A binder for Pseudomonadota COQ7, a ubiquinone biosynthesis protein, faces a mixed chemical problem at this site. The surface is largely helical and rich in leucine, alanine and tryptophan, with arginines set among them, so nonpolar side chains have to be covered in the midst of positive charge.

Target sequence: MPAAWLALPLALRQELRTDHAGEAGAVMIYRGVLALARDADLRAFAQHHLQTEQQHLALIEGVVPRAQRSRLLPLWRAAGWLTGALPALFGPRAVYATIEAVETFVDTHYAAQVVMIDALPPGEVPSAAQVPALRDLLETCRLDEVAHRDDARTRRGAAPVGVVARLWAAVVGSGSAAAVRVSRHI

The starting design is a three-helix minibinder of 70 residues: MKSREERRRELRRAVDRYVADLDAEIRRKARSGELDDDTRDFVLDNLEVVAKFMRNNADNIEFLEMFLED

Predicted structure:
Amino acid sequence: MPAAWLALPLALRQELRTDHAGEAGAVMIYRGVLALARDADLRAFAQHHLQTEQQHLALIEGVVPRAQRSRLLPLWRAAGWLTGALPALFGPRAVYATIEAVETFVDTHYAAQVVMIDALPPGEVPSAAQVPALRDLLETCRLDEVAHRDDARTRRGAAPVGVVARLWAAVVGSGSAAAVRVSRHI
Amino acid sequence: MKSREERRRELRRAVDRYVADLDAEIRRKARSGELDDDTRDFVLDNLEVVAKFMRNNADNIEFLEMFLED
């Protein structure tokens, strides 16, 4: 196991595992959308953001050793694919609403980790260069997810979403929270 | 060389093993207190749904490989 990984506090290692699982799932969300979406603007949206999520995944793979990644990755990938593919059957607005909900959760999750890093005592970190680089990586990912959220929100438009869409967003939010709780530990 | 049917059967068995291993690990973590009961139940219910999805699509080897490790 790399010494740099073991030098991180356990709580931060657990959060990084959730980030890896989340990015693997996010890649699959956009693949699920692309499997079923026919609308050209939606497909361009999904292709563009898929590339960003693949870049995030690669960066986080550089931090989280293979043996420390979630054992449930196939589950997270399948859940992600379904999260993208199911709303695609109902059209572009359903997808944009789904993405907005997912990225809102992800923004909060990354933001909490940046707060966690900023709160670390100076003596708990083995290398000053390691913590700033990790913080910058997480903040970069967060800002990209905020951009994805804002892009989806703009494309969804101002019209209120119906009860079914609100229920779906709650399911997506609850599922994301549960996946984070599980992937901290497996 | 392995036939397509042999590859499909191997993939199906791999999915079944993975699902069984995941189920056991989730229950173990819940017994140790690492997962609360509500989280355990939620994940196990969704694992069953995803497992059914994967098994129903087992004829499409390339599709299923997308969800398993590269």

Every structure and binding outcome here is computed, and none is measured. Each candidate is made from the working design, the best up to that point, and compared with it. Residues of COQ7 are always marked as the target's, and the rest belong to the binder.

## Candidate 1: V50I + F63L + E69R

V50I + F63L + E69R seems to enhance predicted affinity greatly. In helix 2, I50 covers target L75 and A78 as valine does, with an extra methylene to offer. In helix 3, L63 takes over the phenylalanine's contact with target W81. Near the C-terminus, E69 only grazes target R77, whereas R69 forms a backbone hydrogen bond with it.

Elsewhere, F42, V43 and M66 gain packing against target V182, L72 and R31, respectively. A closer overall fit may explain the gain, though no single mutation can be credited. All three enter the working design.

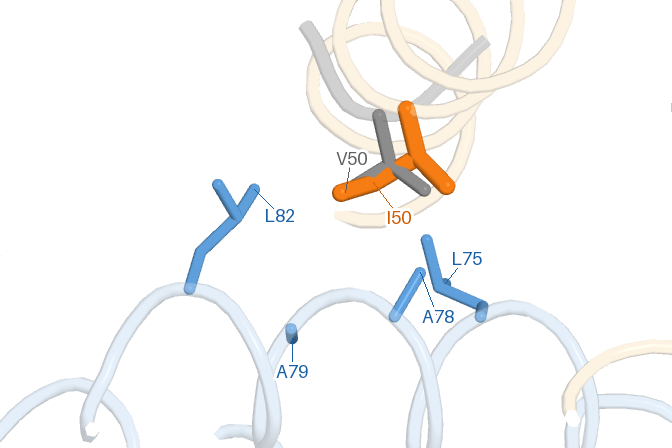
V50I beside target L75, A78, A79 and L82, with the old side chain in gray, the new one in orange and the target's residues in blue. Only one of the repeated predictions is pictured each time, with dashes for its possible hydrogen bonds; the text counts only contacts that most of the models share.

## Candidate 2: M66R

In this model, M66R appears to leave the binder much worse at binding the target. The methionine in helix 3 lies against target M28 and R31. Arginine keeps that packing but brings its positive charge close to target R31, so repulsion is the likely cost. M66 stays.

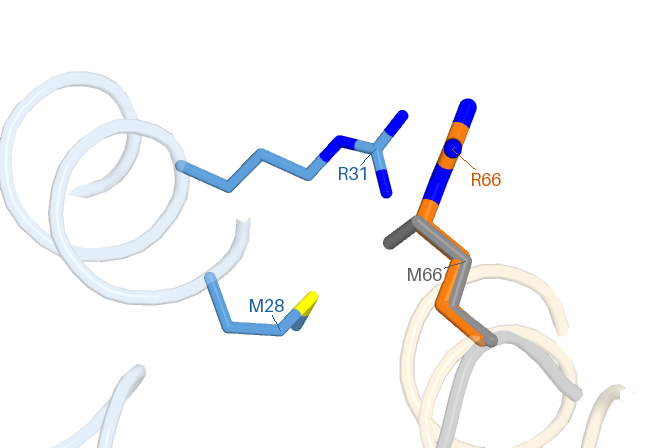
M66R beside target M28 and R31.

## Candidate 3: F67Y + R69Q

Due to F67Y + R69Q, the predicted interaction is severely undermined. F67 sits in helix 3 among target M28, R77, A78 and W81, with a backbone hydrogen bond to target R77, and tyrosine preserves all of this. Q69 also keeps its backbone bond to target R77 and adds packing there. I50 reaches target A79, while D70 loses a backbone bond to target R66.

These small shifts hardly explain so large a drop. The tyrosine hydroxyl may be costly to bury, but its effect cannot be separated from that of R69Q. Neither mutation is kept.

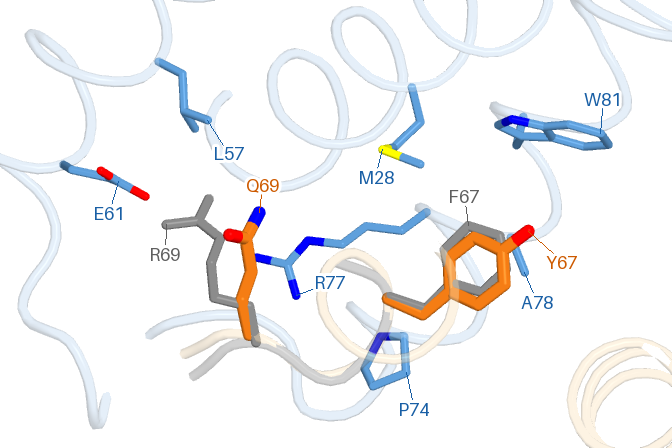
F67Y + R69Q, with nearby target residues including M28, R77, A78 and W81.

## Candidate 4: Y18F

Y18F seems to diminish predicted affinity. In helix 1, Y18 rests on target P74 and hydrogen-bonds to the backbone of target R71. Phenylalanine lacks the hydroxyl and loses that bond, although it packs against target L72, P74 and L75.

L22 gains contact with target R71 and K29 bonds to the backbone of target H185, but F42 and V43 part from target V182 and L72. The added packing apparently does not repay the loss of a directional anchor on the target's loop. Y18 is retained.

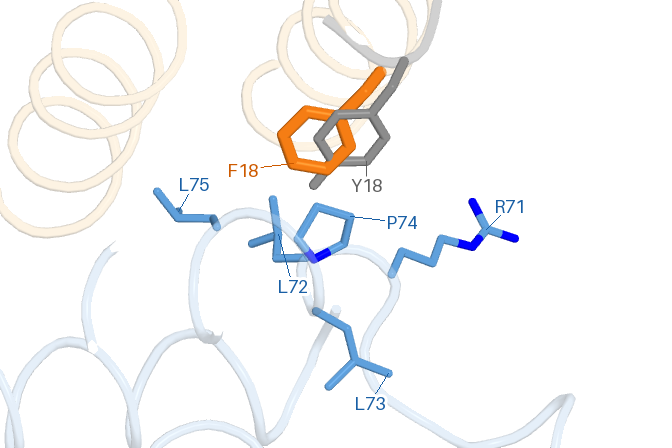
Y18F beside the target stretch from R71 to L75.

## Candidate 5: L68V

In this model, L68V appears to make the binder far worse at binding the target. Leucine reaches from the end of helix 3 to target P74, while the shorter valine only brushes target P74 and R77. A new contact between L22 and target R71 does not compensate. Lost reach probably matters, and valine's β-branching also suits a helix less well. The working design keeps L68.

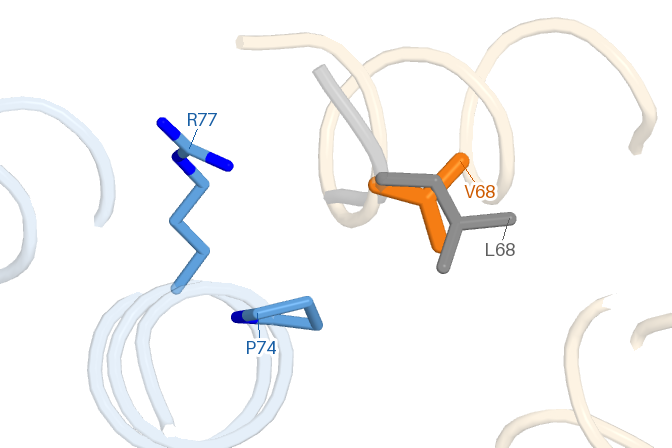
L68V beside target P74 and R77.

## Candidate 6: I50A + L63S + D70E

With I50A + L63S + D70E, the predicted interaction is badly weakened. No reliable bound arrangement emerges, so only the old contacts are known: I50 on target L75 and A78, L63 on target W81, and a backbone hydrogen bond between the terminal D70 and target R66.

Alanine and serine both remove hydrophobic bulk, a plausible cause of the loss, whereas D70E only lengthens an acidic side chain. The set is discarded.

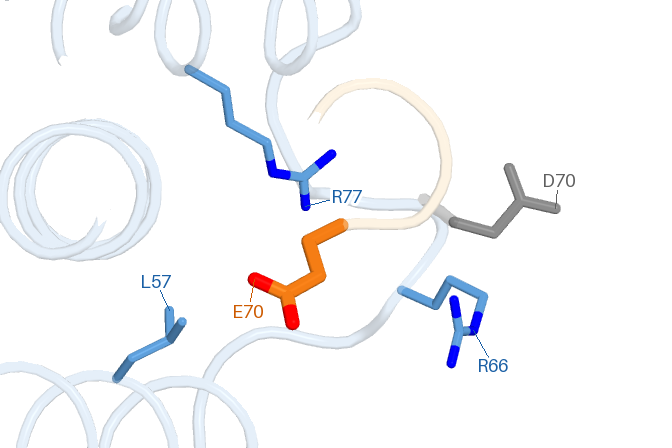
D70E with target L57, R66 and R77, the variant laid onto the earlier design's pose.

## Candidate 7: L47R

L47R seems to lower predicted affinity. L47 in helix 2 has only a marginal contact with target L75, and arginine finds no consistent partner. F42 picks up target W76, but V43 loses target V182 and M66 loses target M28. A charge at the edge of the nonpolar patch may shift how the binder sits, which would make even a peripheral residue matter. L47 remains.

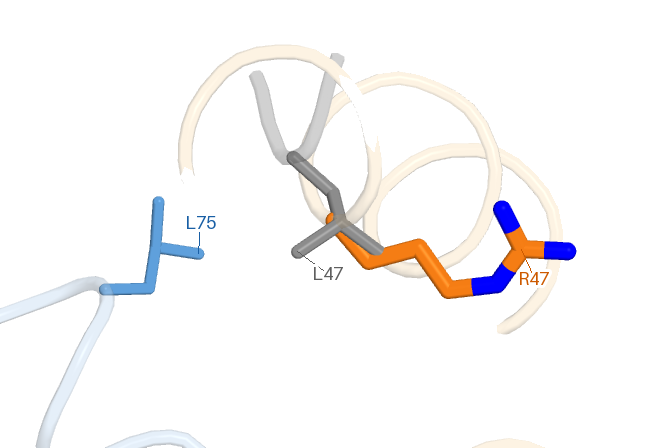
L47R beside target L75.

## Candidate 8: E25N + F67S + L68M

In this model, E25N + F67S + L68M appears to leave the binder much less able to bind, and its position on the target is uncertain. In the working design, E25 in helix 1 forms a salt bridge with target R71, F67 fills the space among target M28, R77, A78 and W81, and L68 covers target P74.

Asparagine cannot supply the charge, serine cannot replace the ring, and methionine is more flexible than leucine. Any of these could contribute, and none is carried forward.

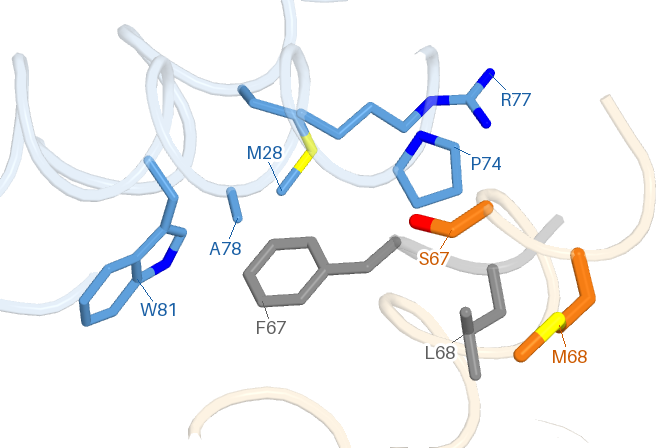
F67S + L68M with target M28, P74, R77, A78 and W81.

## Candidate 9: L22M + M66E

Due to L22M + M66E, the predicted interaction is strongly reinforced. In helix 1, L22 touches target L72, and the longer methionine spans both target R71 and L72. E66 keeps the packing on target M28 and turns the contact with target R31 into a salt bridge. This complements candidate 2, where the opposite charge fares badly, although L22M may share the credit.

E25 adds packing on target R71 and K29 bonds to the backbone of target H185. The gain comes despite R28 approaching the like-charged target R71, and F42 and V43 leaving target V182 and L72. Both mutations join the working design.

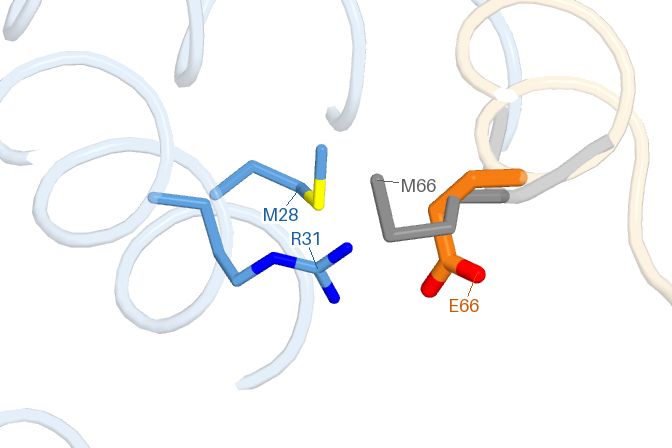
M66E beside target M28 and R31.

## Candidate 10: Y18F + L63P

Y18F + L63P seems to cut predicted affinity sharply. F18 packs against target L72 and P74 but gives up the tyrosine's bond to the backbone of target R71. P63 loses the leucine's steady contact with target W81. Proline also lacks a backbone NH and may distort helix 3, which would add to the cost of the missing hydroxyl. The pair is set aside.

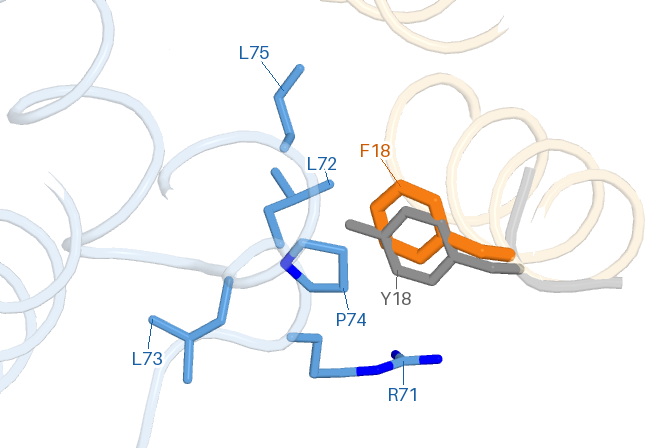
Y18F with target R71, L72, L73, P74 and L75.

## Candidate 11: Y18F + E34L

In this model, Y18F + E34L appears to leave the binder far worse at binding the target, with no dependable placement from which to read new contacts. Beforehand, Y18 engages target P74 and the backbone of target R71, and E34, in the loop after helix 1, lies against target H185. Removing a hydroxyl and making a charged loop residue hydrophobic could both hurt, but their shares are unknown. The working design is unchanged.

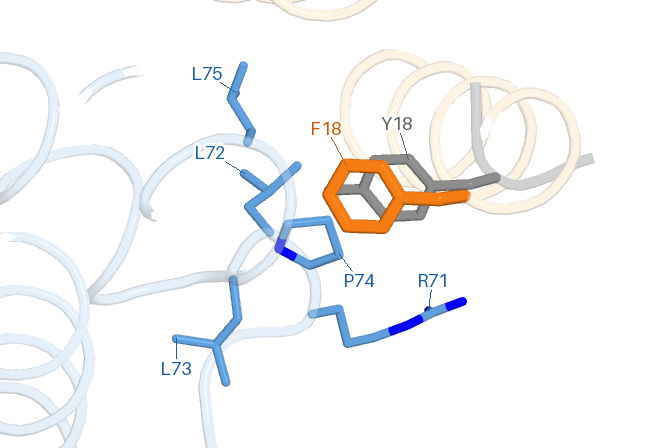
Y18F near target R71 through L75, the variant laid onto the earlier design's pose.

## Candidate 12: N46L

Due to N46L, the predicted interaction is reinforced. The polar asparagine in helix 2 scarcely meets target L75, whereas leucine packs against it, beside I50. Leucine probably shields this nonpolar surface better, and it also favors a helix more than asparagine does. Farther away, E34 gains a backbone hydrogen bond with target H185, and T39 gains a hydrogen bond to target R181. N46L becomes part of the working design.

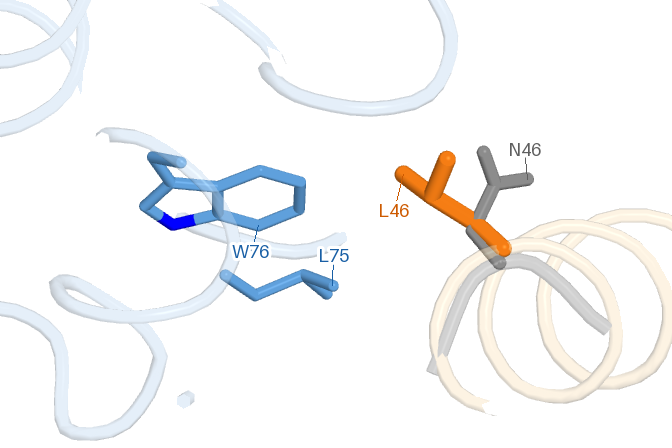
N46L beside target L75 and W76.

## Candidate 13: L63Y

L63Y seems to reduce predicted affinity. Both side chains pack against target W81, so the contacts do not explain the difference. A compact aliphatic group may fit here better than an aromatic ring, which would be consistent with F63L in candidate 1. L63 is kept.

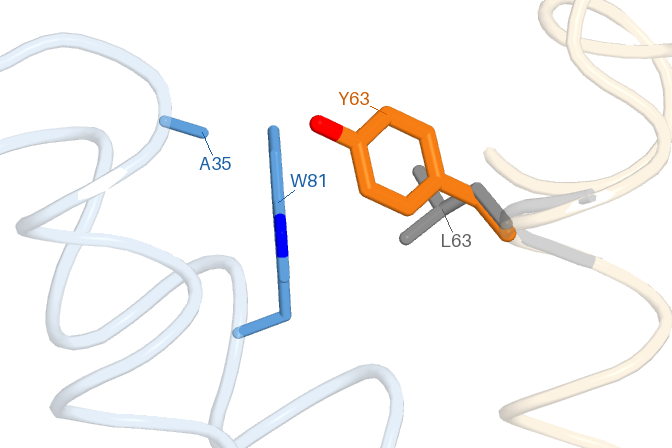
L63Y beside target A35 and W81.

## Candidate 14: D70E

In this model, D70E appears to leave the binder no better or worse at binding the target. D70 now makes only slight contact with target R66, and the longer glutamate reaches it to form a salt bridge. At a chain end that is probably mobile and wet, such a pair may be worth little. This result also points toward I50A and L63S as the trouble in candidate 6. D70 stays.

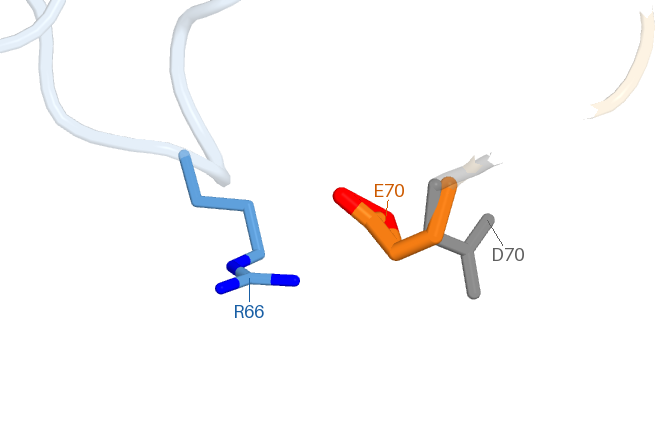
D70E beside target R66.

## Candidate 15: Y18F + E66Y

With Y18F + E66Y, the predicted interaction is essentially undisturbed. Y18 at this stage bonds to the backbone of target R71 and L75 and packs on target L72 and P74. F18 loses the bonds and extends the packing to target L75. Y66 keeps contact with target M28 and replaces the salt bridge to target R31 with packing.

Given candidate 4, Y66 may be offsetting a cost from F18, or the hydroxyl may matter less in this background. Either way, position 66 appears not to require a negative charge. Neither mutation is adopted.

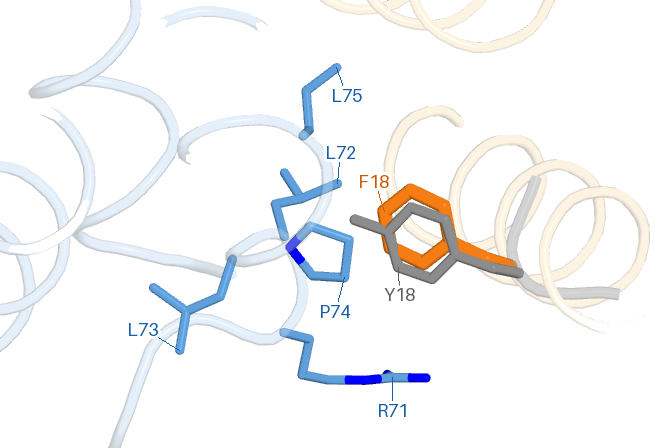
Y18F alongside target residues R71 to L75.

## What this target wants

The best design overall is candidate 12, which carries L22M + N46L + V50I + F63L + M66E + E69R. Its interface is confidently modelled, and it is predicted to bind far better than the starting design.

Final sequence: MKSREERRRELRRAVDRYVADMDAEIRRKARSGELDDDTRDFVLDLLEVIAKFMRNNADNIELLEEFLRD

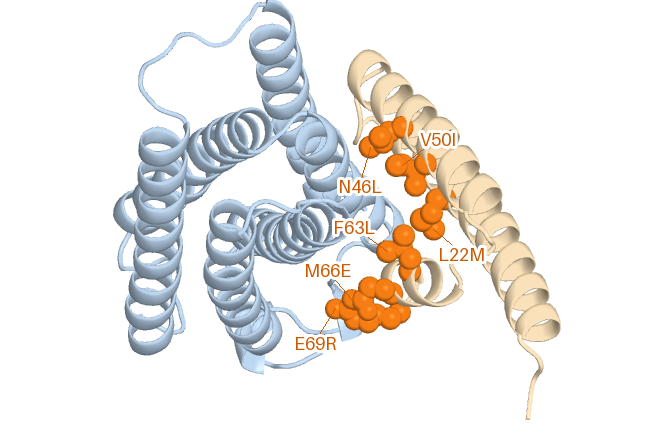
The whole final complex, with the target in pale blue, the binder in pale orange and the side chains that differ from the start as orange spheres.

The predictions favor a continuous hydrophobic face over the target stretch from P74 to L82. L46 and I50 cover target L75, L68 reaches target P74, and L63 and F67 meet target W81. Leucine is preferred to asparagine at 46, to tyrosine at 63 and to valine at 68. I50 and F67 are worth keeping, though they are only tested alongside other mutations. F53 on target W81 and L82, and F42 and V43 on the target's C-terminal helix, complete this face but are never varied.

Around the rim, the models favor the hydroxyl of Y18 against the target's loop backbone, with M22 and E25 beside target R71. Position 66 suits glutamate, and perhaps tyrosine, with either one touching target M28 and R31. R69 contributes a backbone bond, so the case for arginine itself is less clear, and a terminal salt bridge brings no evident gain.

The predictions argue against arginine at 66 or 47, against shrinking the central hydrophobic side chains, and, less directly, against proline in helix 3.